Swapping side chains in a nanobody against a YolD-like protein

The target is a YolD-like protein from Alicyclobacillus: MAKKKQQTAVEDPESRINGLTEAEWHEISVLIGEAIEAETPVRITLKSKLGDKVLEGVPFVKDSRLYLRSEEGSTVQVPLERMAKVEEAVRY

The starting nanobody, numbered sequentially along its chain: QLQLVESGGGLVQAGGSMRLSCAASGSISGYYMGWHRQAPGKQRELVAAISDFISAYDDSVKGRFTISRDNTKNTVYLQMNSLKVEDTAVYYCARYDSSAKRFGYWGQGTQVTVSS

A model of the two together, with the target as the first chain:
């Protein structure tokens, strides 16, 4: 369930993509962009009916697709249509 | 002052394709850009958005529409394939206003009409 925008909006409907507002997608894009530039890992939560899945790794973009690279060097493509949350990964 | 000018709209048969362009008067690098649409009698809705790094799509257009950008030309594109009558709308290009936390800079719109 997506949160309503507080304080700045009268009860107007807000467009949502994958249950996220345009502001939430902007915040995700900023976090990913910062992590790409800094070469630091992120934690991406993916939607699932059976429970959320989490991917972790250093993000990069190739051919307009988002990938994560693990510490071991393995690479996984992030299914953008399932993204629900992005956050900085826990430090070691 | 930023200006966004859409082009490429028109009449197309269902099942057809069309490419929209949005020319910006200034740099779009580093900005979150989007395509919205407004059908008659409906509210304007976000169709697709793109940063320098990722893109996102409304469920109604996934697999059919592709948003892209060329920062060297300050231009955003929307490739629309497998068009349906319900895609008929005025399509607007927009730039996100991070201080207002919403899209806040809009083009004039371009009409897309899909005939059966």
């Amino acid at each position: 369930m997506a949160k309503k925008k507080q304080q700045t909006a009268v009860e107007d409907p807000e467009s949502r993509i994958n249950g996220l507002t345009e502001a939430e997608w902007h915040e995700i894009s900023v976090l990913i962009g910062e992590a790409i530039e800094a070469e630091t890992p992120v934690r991406i939560t993916l939607k699932s009916k059976l429970g959320d899945k989490v991917l972790e790794g250093v993000p990069f973009v190739k051919d307009s697709r988002l990938y994560l690279r693990s510490e071991e060097g393995s690479t996984v493509q992030v299914p953008l249509e399932r993204m629900a949350k992005v956050e900085e990964a826990v430090r070691y | 002052q930023l200006q966004l000018v859409e082009s490429g709209g028109g009449l197309v048969q269902a099942g057809g394709s069309m490419r929209l362009s949005c020319a910006a008067s200034g740099s779009i690098s580093g900005y979150y850009m989007g395509w919205h649409r407004q059908a008659p009698g409906k509210q304007r809705e976000l169709v697709a958005a793109i940063s320098d790094f990722i893109s996102a799509y409304d469920d109604s257009v996934k697999g059919r529409f592709t948003i892209s950008r060329d920062n060297t030309k300050n231009t955003v594109y929307l490739q629309m394939n497998s068009l349906k009558v319900e895609d008929t709308a005025v399509y607007y290009c927009a730039r996100y206003d991070s201080s207002a936390k919403r899209f806040g800079y809009w083009g004039q719109g371009t009409q897309v009409t899909v005939s059966s």

All structures and binding changes here are computed, not measured.

The first design carries p.Ala100Ser in the binder's CDR3 loop, where alanine has no lasting contact with the target. The swap is expected to enhance affinity and becomes the running best. Serine finds no steady partner either, but elsewhere binder Ser51 gains a hydrogen bond to target Ser29, binder Arg102 meets target Glu22, and binder Ile54 trades target Leu66 for Ile28. Any benefit is probably indirect.

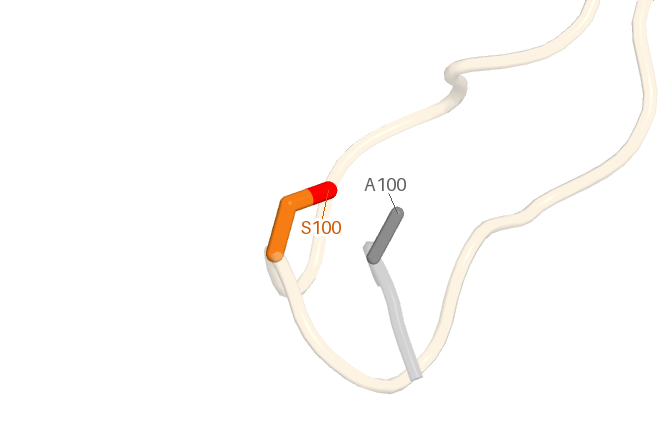
The p.Ala100Ser swap, with the old side chain gray and the new one orange; target residues, blue in close-ups, are too distant to appear here. Here and below, any dashes link polar atoms that lie close in one sampled model; only those that persist from model to model count as bonds in the text.

Next door, p.Lys101Asn replaces a lysine that grazes target Glu22 and Ala23. The modelled interface deteriorates. Asparagine brushes only Ala23, and binder Arg102 loses Glu22, so a positive charge may help keep this loop near the acidic glutamate.

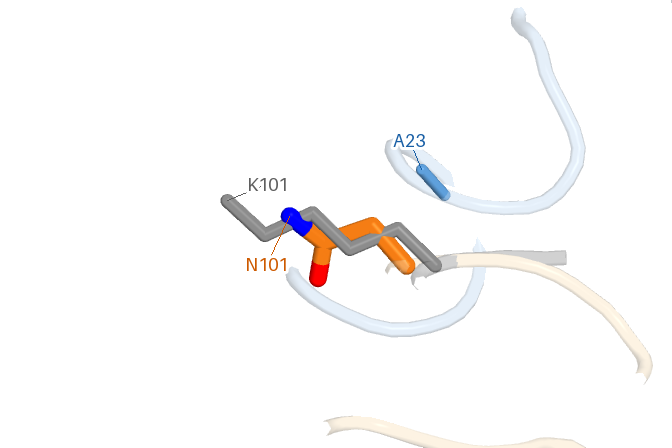
The p.Lys101Asn swap beside target Ala23.

Also in CDR3, p.Tyr96Thr changes a tyrosine lying against target Glu22, Ala23 and His26. This is predicted to be severely damaging. No reliable binding arrangement emerges, plausibly because threonine is too short to cover the stretch of helix that the ring spans.

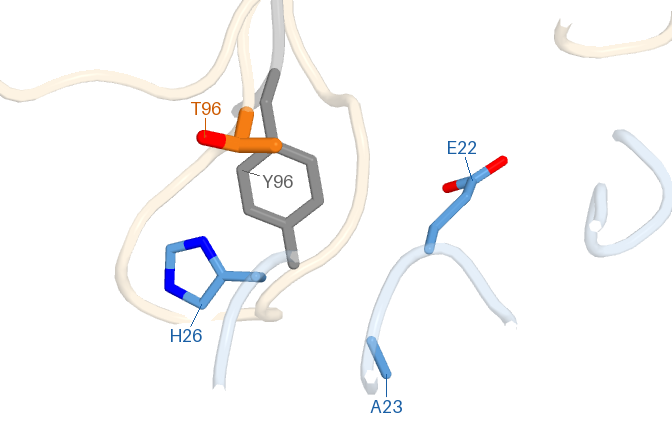
The p.Tyr96Thr swap with target Glu22, Ala23 and His26.

In CDR1, binder Tyr32 rests on Trp25 and His26 of the same target helix. With p.Tyr32Lys, affinity is expected to fall sharply. The nanobody's placement becomes uncertain, and a flexible, charged chain is probably a poor partner for those aromatic rings.

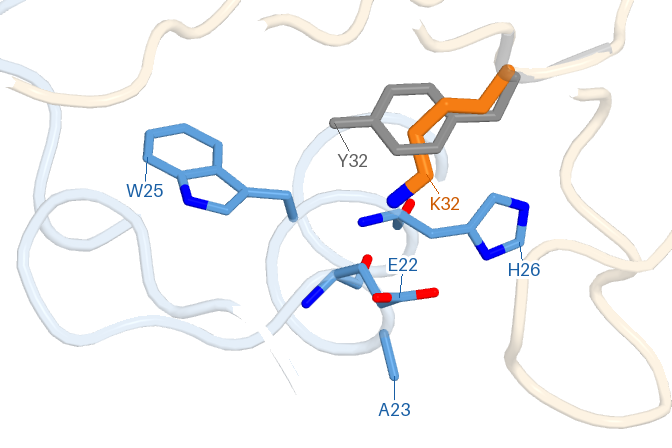
The p.Tyr32Lys variant laid onto the earlier design's pose, with target Glu22, Ala23, Trp25 and His26.

The swap p.Phe53Leu alters a CDR2 ring that covers target Ile32, Gly33 and Ile36, farther along the helix. It is expected to reduce affinity. Leucine keeps the isoleucines but loses Gly33, and binder Ile54 leaves target Ile28. A flat ring likely fits better over the surface that glycine leaves open.

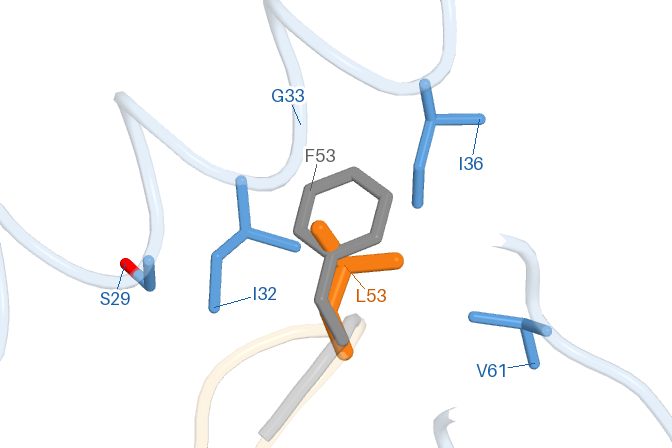
The p.Phe53Leu swap near target Ile32, Gly33 and Ile36.

Nearby, p.Ser51Ile replaces the binder serine that hydrogen bonds to target Ser29. The modelled interface deteriorates badly, leaving no trustworthy picture of the complex. Isoleucine lacks the hydroxyl, and its branched bulk may crowd the helix.

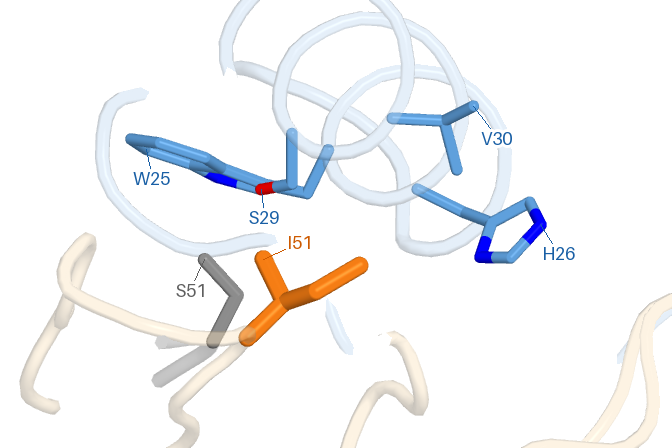
The p.Ser51Ile swap with target Trp25, His26, Ser29 and Val30.

The same serine, bonded to target Ser29, becomes a polar ring in p.Ser51His. This is predicted to be highly damaging, and again the binder cannot be placed with confidence. Since histidine can form hydrogen bonds, the two results suggest that size is the main problem.

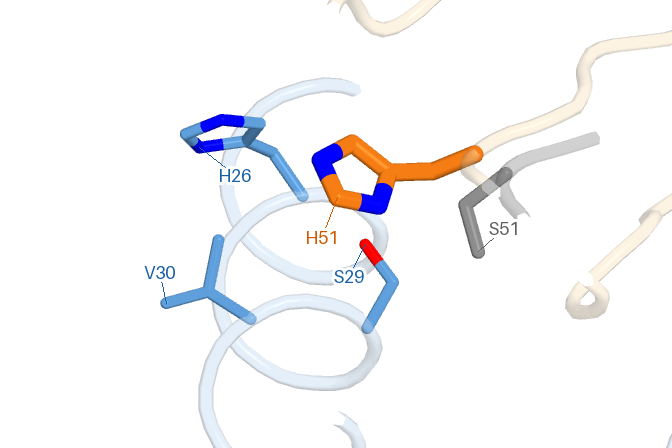
The p.Ser51His swap with target His26, Ser29 and Val30.

The next design, p.Ser55Pro, changes a CDR2 serine at the fringe of target Leu80. Predicted affinity drops. Proline skims target Ser64 and Leu80, binder Ile54 exchanges target Trp25 and Ile28 for Leu66, and binder Ser51 loses its bond to target Ser29. Proline's rigid backbone may bend the loop unfavorably.

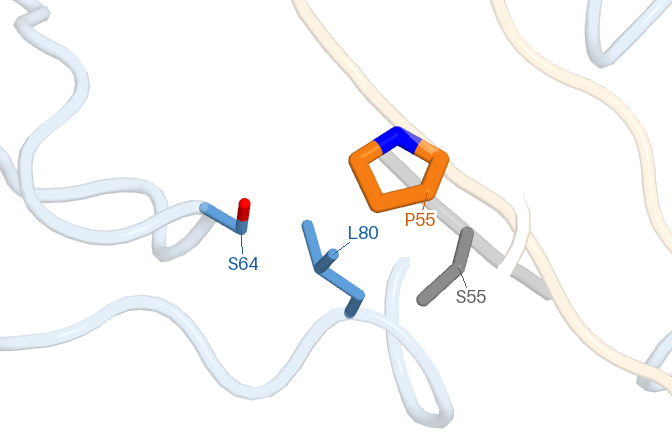
The p.Ser55Pro swap beside target Ser64 and Leu80.

With p.Phe53Tyr, the binder ring over target Ile32, Gly33 and Ile36 acquires a hydroxyl. The modelled interface improves, and the swap joins Ser100 in the running best. Tyrosine gives up Ile32 but keeps Gly33 and Ile36 and reaches target Glu37, forming a hydrogen bond that likely explains the gain. Its neighbors adjust too: binder Tyr32 meets target Ser29, binder Ser51 loses its bond to that serine, and binder Ile54 moves from target Trp25 and Ile28 to Leu66.

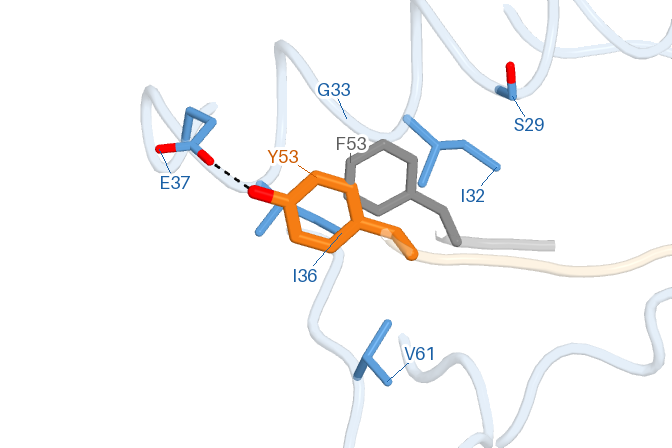
The p.Phe53Tyr swap near target Ile32, Gly33, Ile36 and Glu37.

Binder Tyr32 now touches target Trp25, His26 and Ser29, and p.Tyr32Leu makes it aliphatic. The swap is predicted to be tolerated, with no clear gain, so the running best keeps tyrosine. Leucine holds only His26, while binder Ile54 picks up target Trp25 and releases Ser29 and Ile32. Set against lysine, this suggests that hydrophobic surface matters more here than a ring.

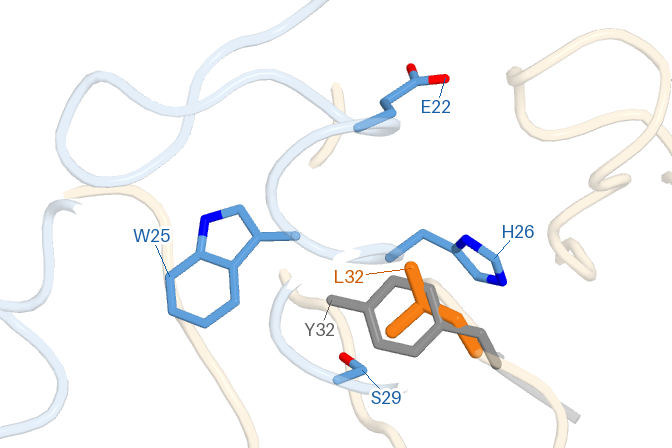
The p.Tyr32Leu swap with target Glu22, Trp25, His26 and Ser29.

Back in CDR3, p.Gly104Gln adds a side chain where the binder makes no consistent target contact. A large loss of affinity is expected. Glutamine gains no stable partner, and binder Tyr32 slips off target Ser29. The contacts do not explain so large an effect; perhaps the loop needs glycine's backbone freedom.

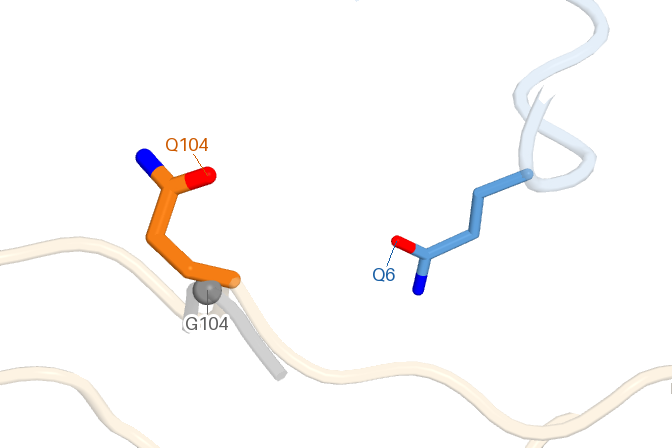
The p.Gly104Gln swap with target Gln6.

In CDR2, p.Ala56Val enlarges an alanine sitting against target Trp25. This is predicted to be advantageous, and Val56 enters the running best alongside Tyr53 and Ser100. Valine touches target Ile17 as well as Trp25, so its extra methyl groups probably fill hydrophobic space between them.

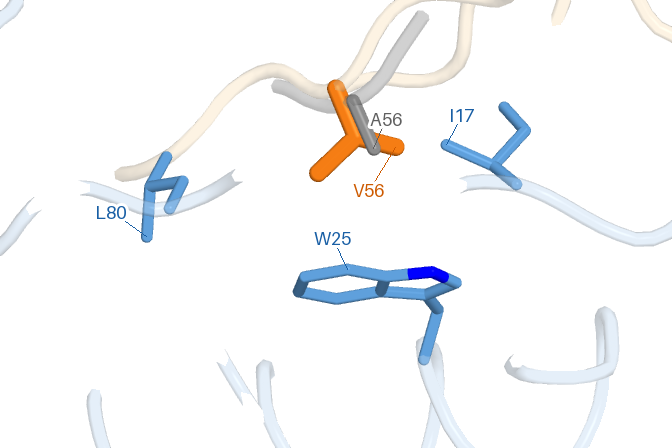
The p.Ala56Val swap with target Ile17, Trp25 and Leu80.

The swap p.Tyr105Phe removes the hydroxyl from a CDR3 residue that scarcely reaches target Ala2. Predicted affinity is about the same, and the running best stands. Phenylalanine has no persistent contact, as suits a peripheral position, and binder Arg102 settles against target Glu22 without evident benefit.

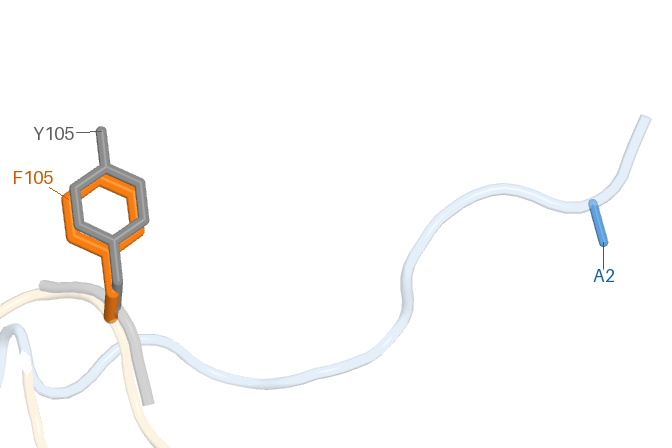
The p.Tyr105Phe swap beside target Ala2.

Binder Ser98, lightly touching target His26, takes on a negative charge in p.Ser98Asp. The modelled interface is neither clearly better nor worse, so serine stays. Aspartate makes the same glancing contact, probably too slight to matter, while binder Tyr53 loses a contact with target Val61.

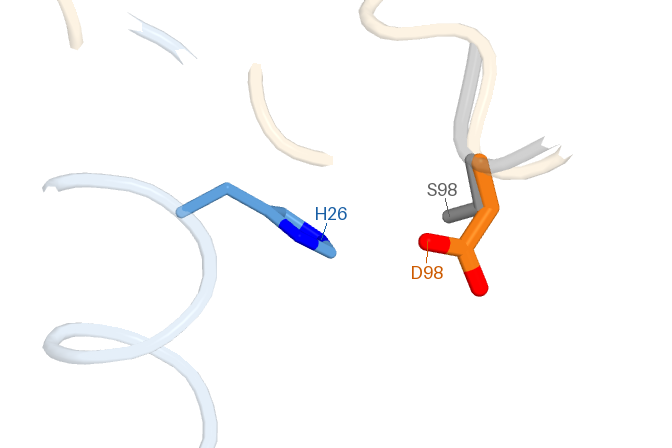
The p.Ser98Asp swap beside target His26.

Next, p.Tyr53Leu replaces the binder ring that lies on target Gly33, Ile36, Glu37 and Val61 and hydrogen bonds to Glu37. It is expected to reduce affinity greatly, and no dependable complex is predicted. Leucine now costs both the ring and its hydroxyl, which may be why the loss exceeds that of replacing phenylalanine.

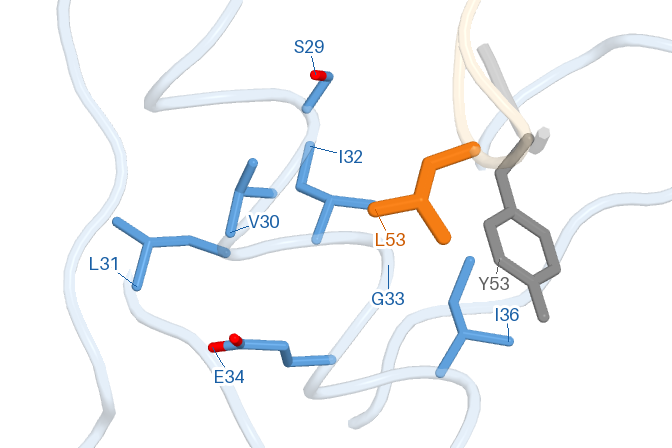
The p.Tyr53Leu variant laid onto the earlier design's pose, with target residues including Ile32, Gly33 and Ile36.

In CDR3, p.Phe103Leu changes a residue that leans on target Glu22 and hydrogen bonds to it through the binder's backbone. The modelled interface deteriorates sharply. The nanobody shifts, leaving leucine only faintly in touch with target Thr8, Ala9 and Glu22. Binder Trp106 gains target Gln7, but binder Gln43 loses target Pro13 and binder Arg102 loses target Asp12 and Glu14. The ring seems to brace the binder's orientation.

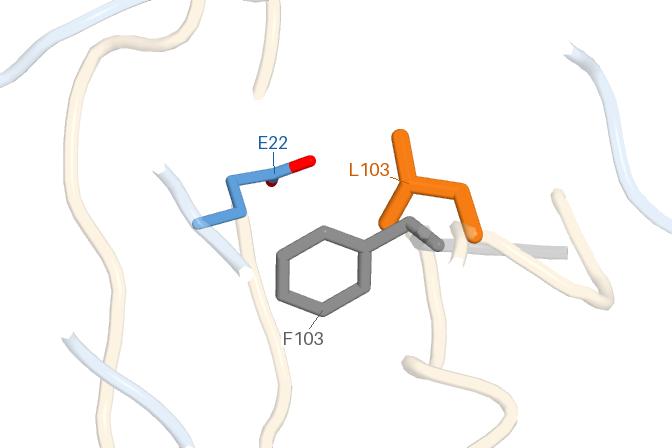
The p.Phe103Leu swap beside target Glu22.

With p.Ser55Arg, a long, charged chain replaces the binder serine that brushes target Leu80. The swap is predicted to be damaging. Arginine hydrogen bonds to target Ser64, but binder Tyr32, Tyr53 and Ile54 lose target Ser29, Val61 and Leu66, respectively. The new bond apparently does not repay the disturbed packing.

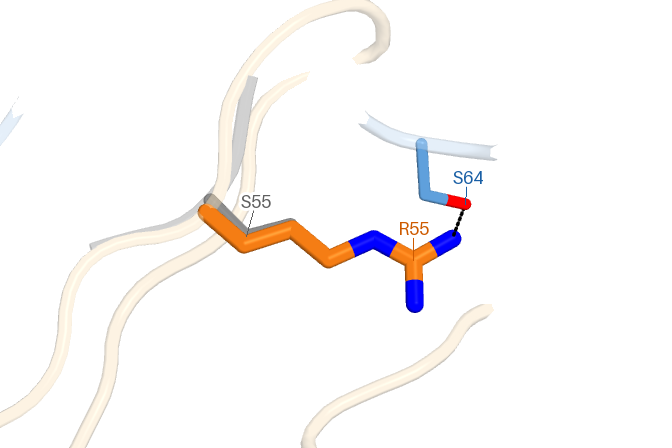
The p.Ser55Arg swap beside target Ser64.

The swap p.Lys101Gly strips away a binder side chain now in marginal contact with target Glu14 and Ala23. It is predicted to be tolerated, with no advantage, and is not kept. Glycine grazes those residues and target Glu22. Positive charge therefore looks dispensable, at least in this background, and the earlier loss may reflect something particular to asparagine.

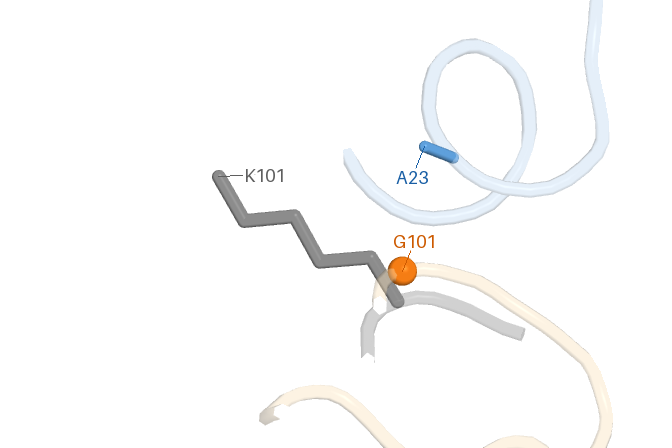
The p.Lys101Gly swap beside target Ala23.

The best design overall is p.Phe53Tyr + p.Ala56Val + p.Ser100 in place of Ala100, and its modelled interface is confidently placed and far better than the start: QLQLVESGGGLVQAGGSMRLSCAASGSISGYYMGWHRQAPGKQRELVAAISDYISVYDDSVKGRFTISRDNTKNTVYLQMNSLKVEDTAVYYCARYDSSSKRFGYWGQGTQVTVSS

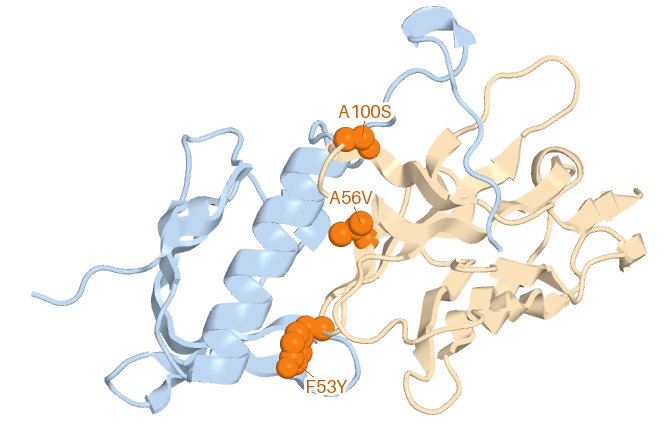
The final complex, target pale blue and binder pale orange, with the side chains from p.Phe53Tyr + p.Ala56Val + p.Ala100Ser as orange spheres.

The predictions favor a binder that covers the target helix from Glu22 to Glu37. At one end, they favor aromatic rings at binder positions 96 and 103, around target Glu22. At the other, they favor tyrosine at binder position 53, lying over target Gly33 and bonding to Glu37. In between, binder position 32 suits tyrosine or leucine, and position 56 suits valine against target Ile17 and Trp25. Serine at binder position 100 appears to help indirectly.

Other binder residues support the final model, although no swap tests them. Hydrophobic Ile54 sits against target Ser29, Ile32 and Leu66, while Arg44 and Arg102 form salt bridges with target Asp12 and Glu22, respectively. Framework Gln43 and Leu46 hold the target loop from Pro13 to Ile17.

On the binder, the predictions argue against shrinking the rings at 53, 96 and 103, placing lysine at 32 or asparagine at 101, adding bulk at Ser51 or Gly104, and replacing Ser55 with proline or arginine.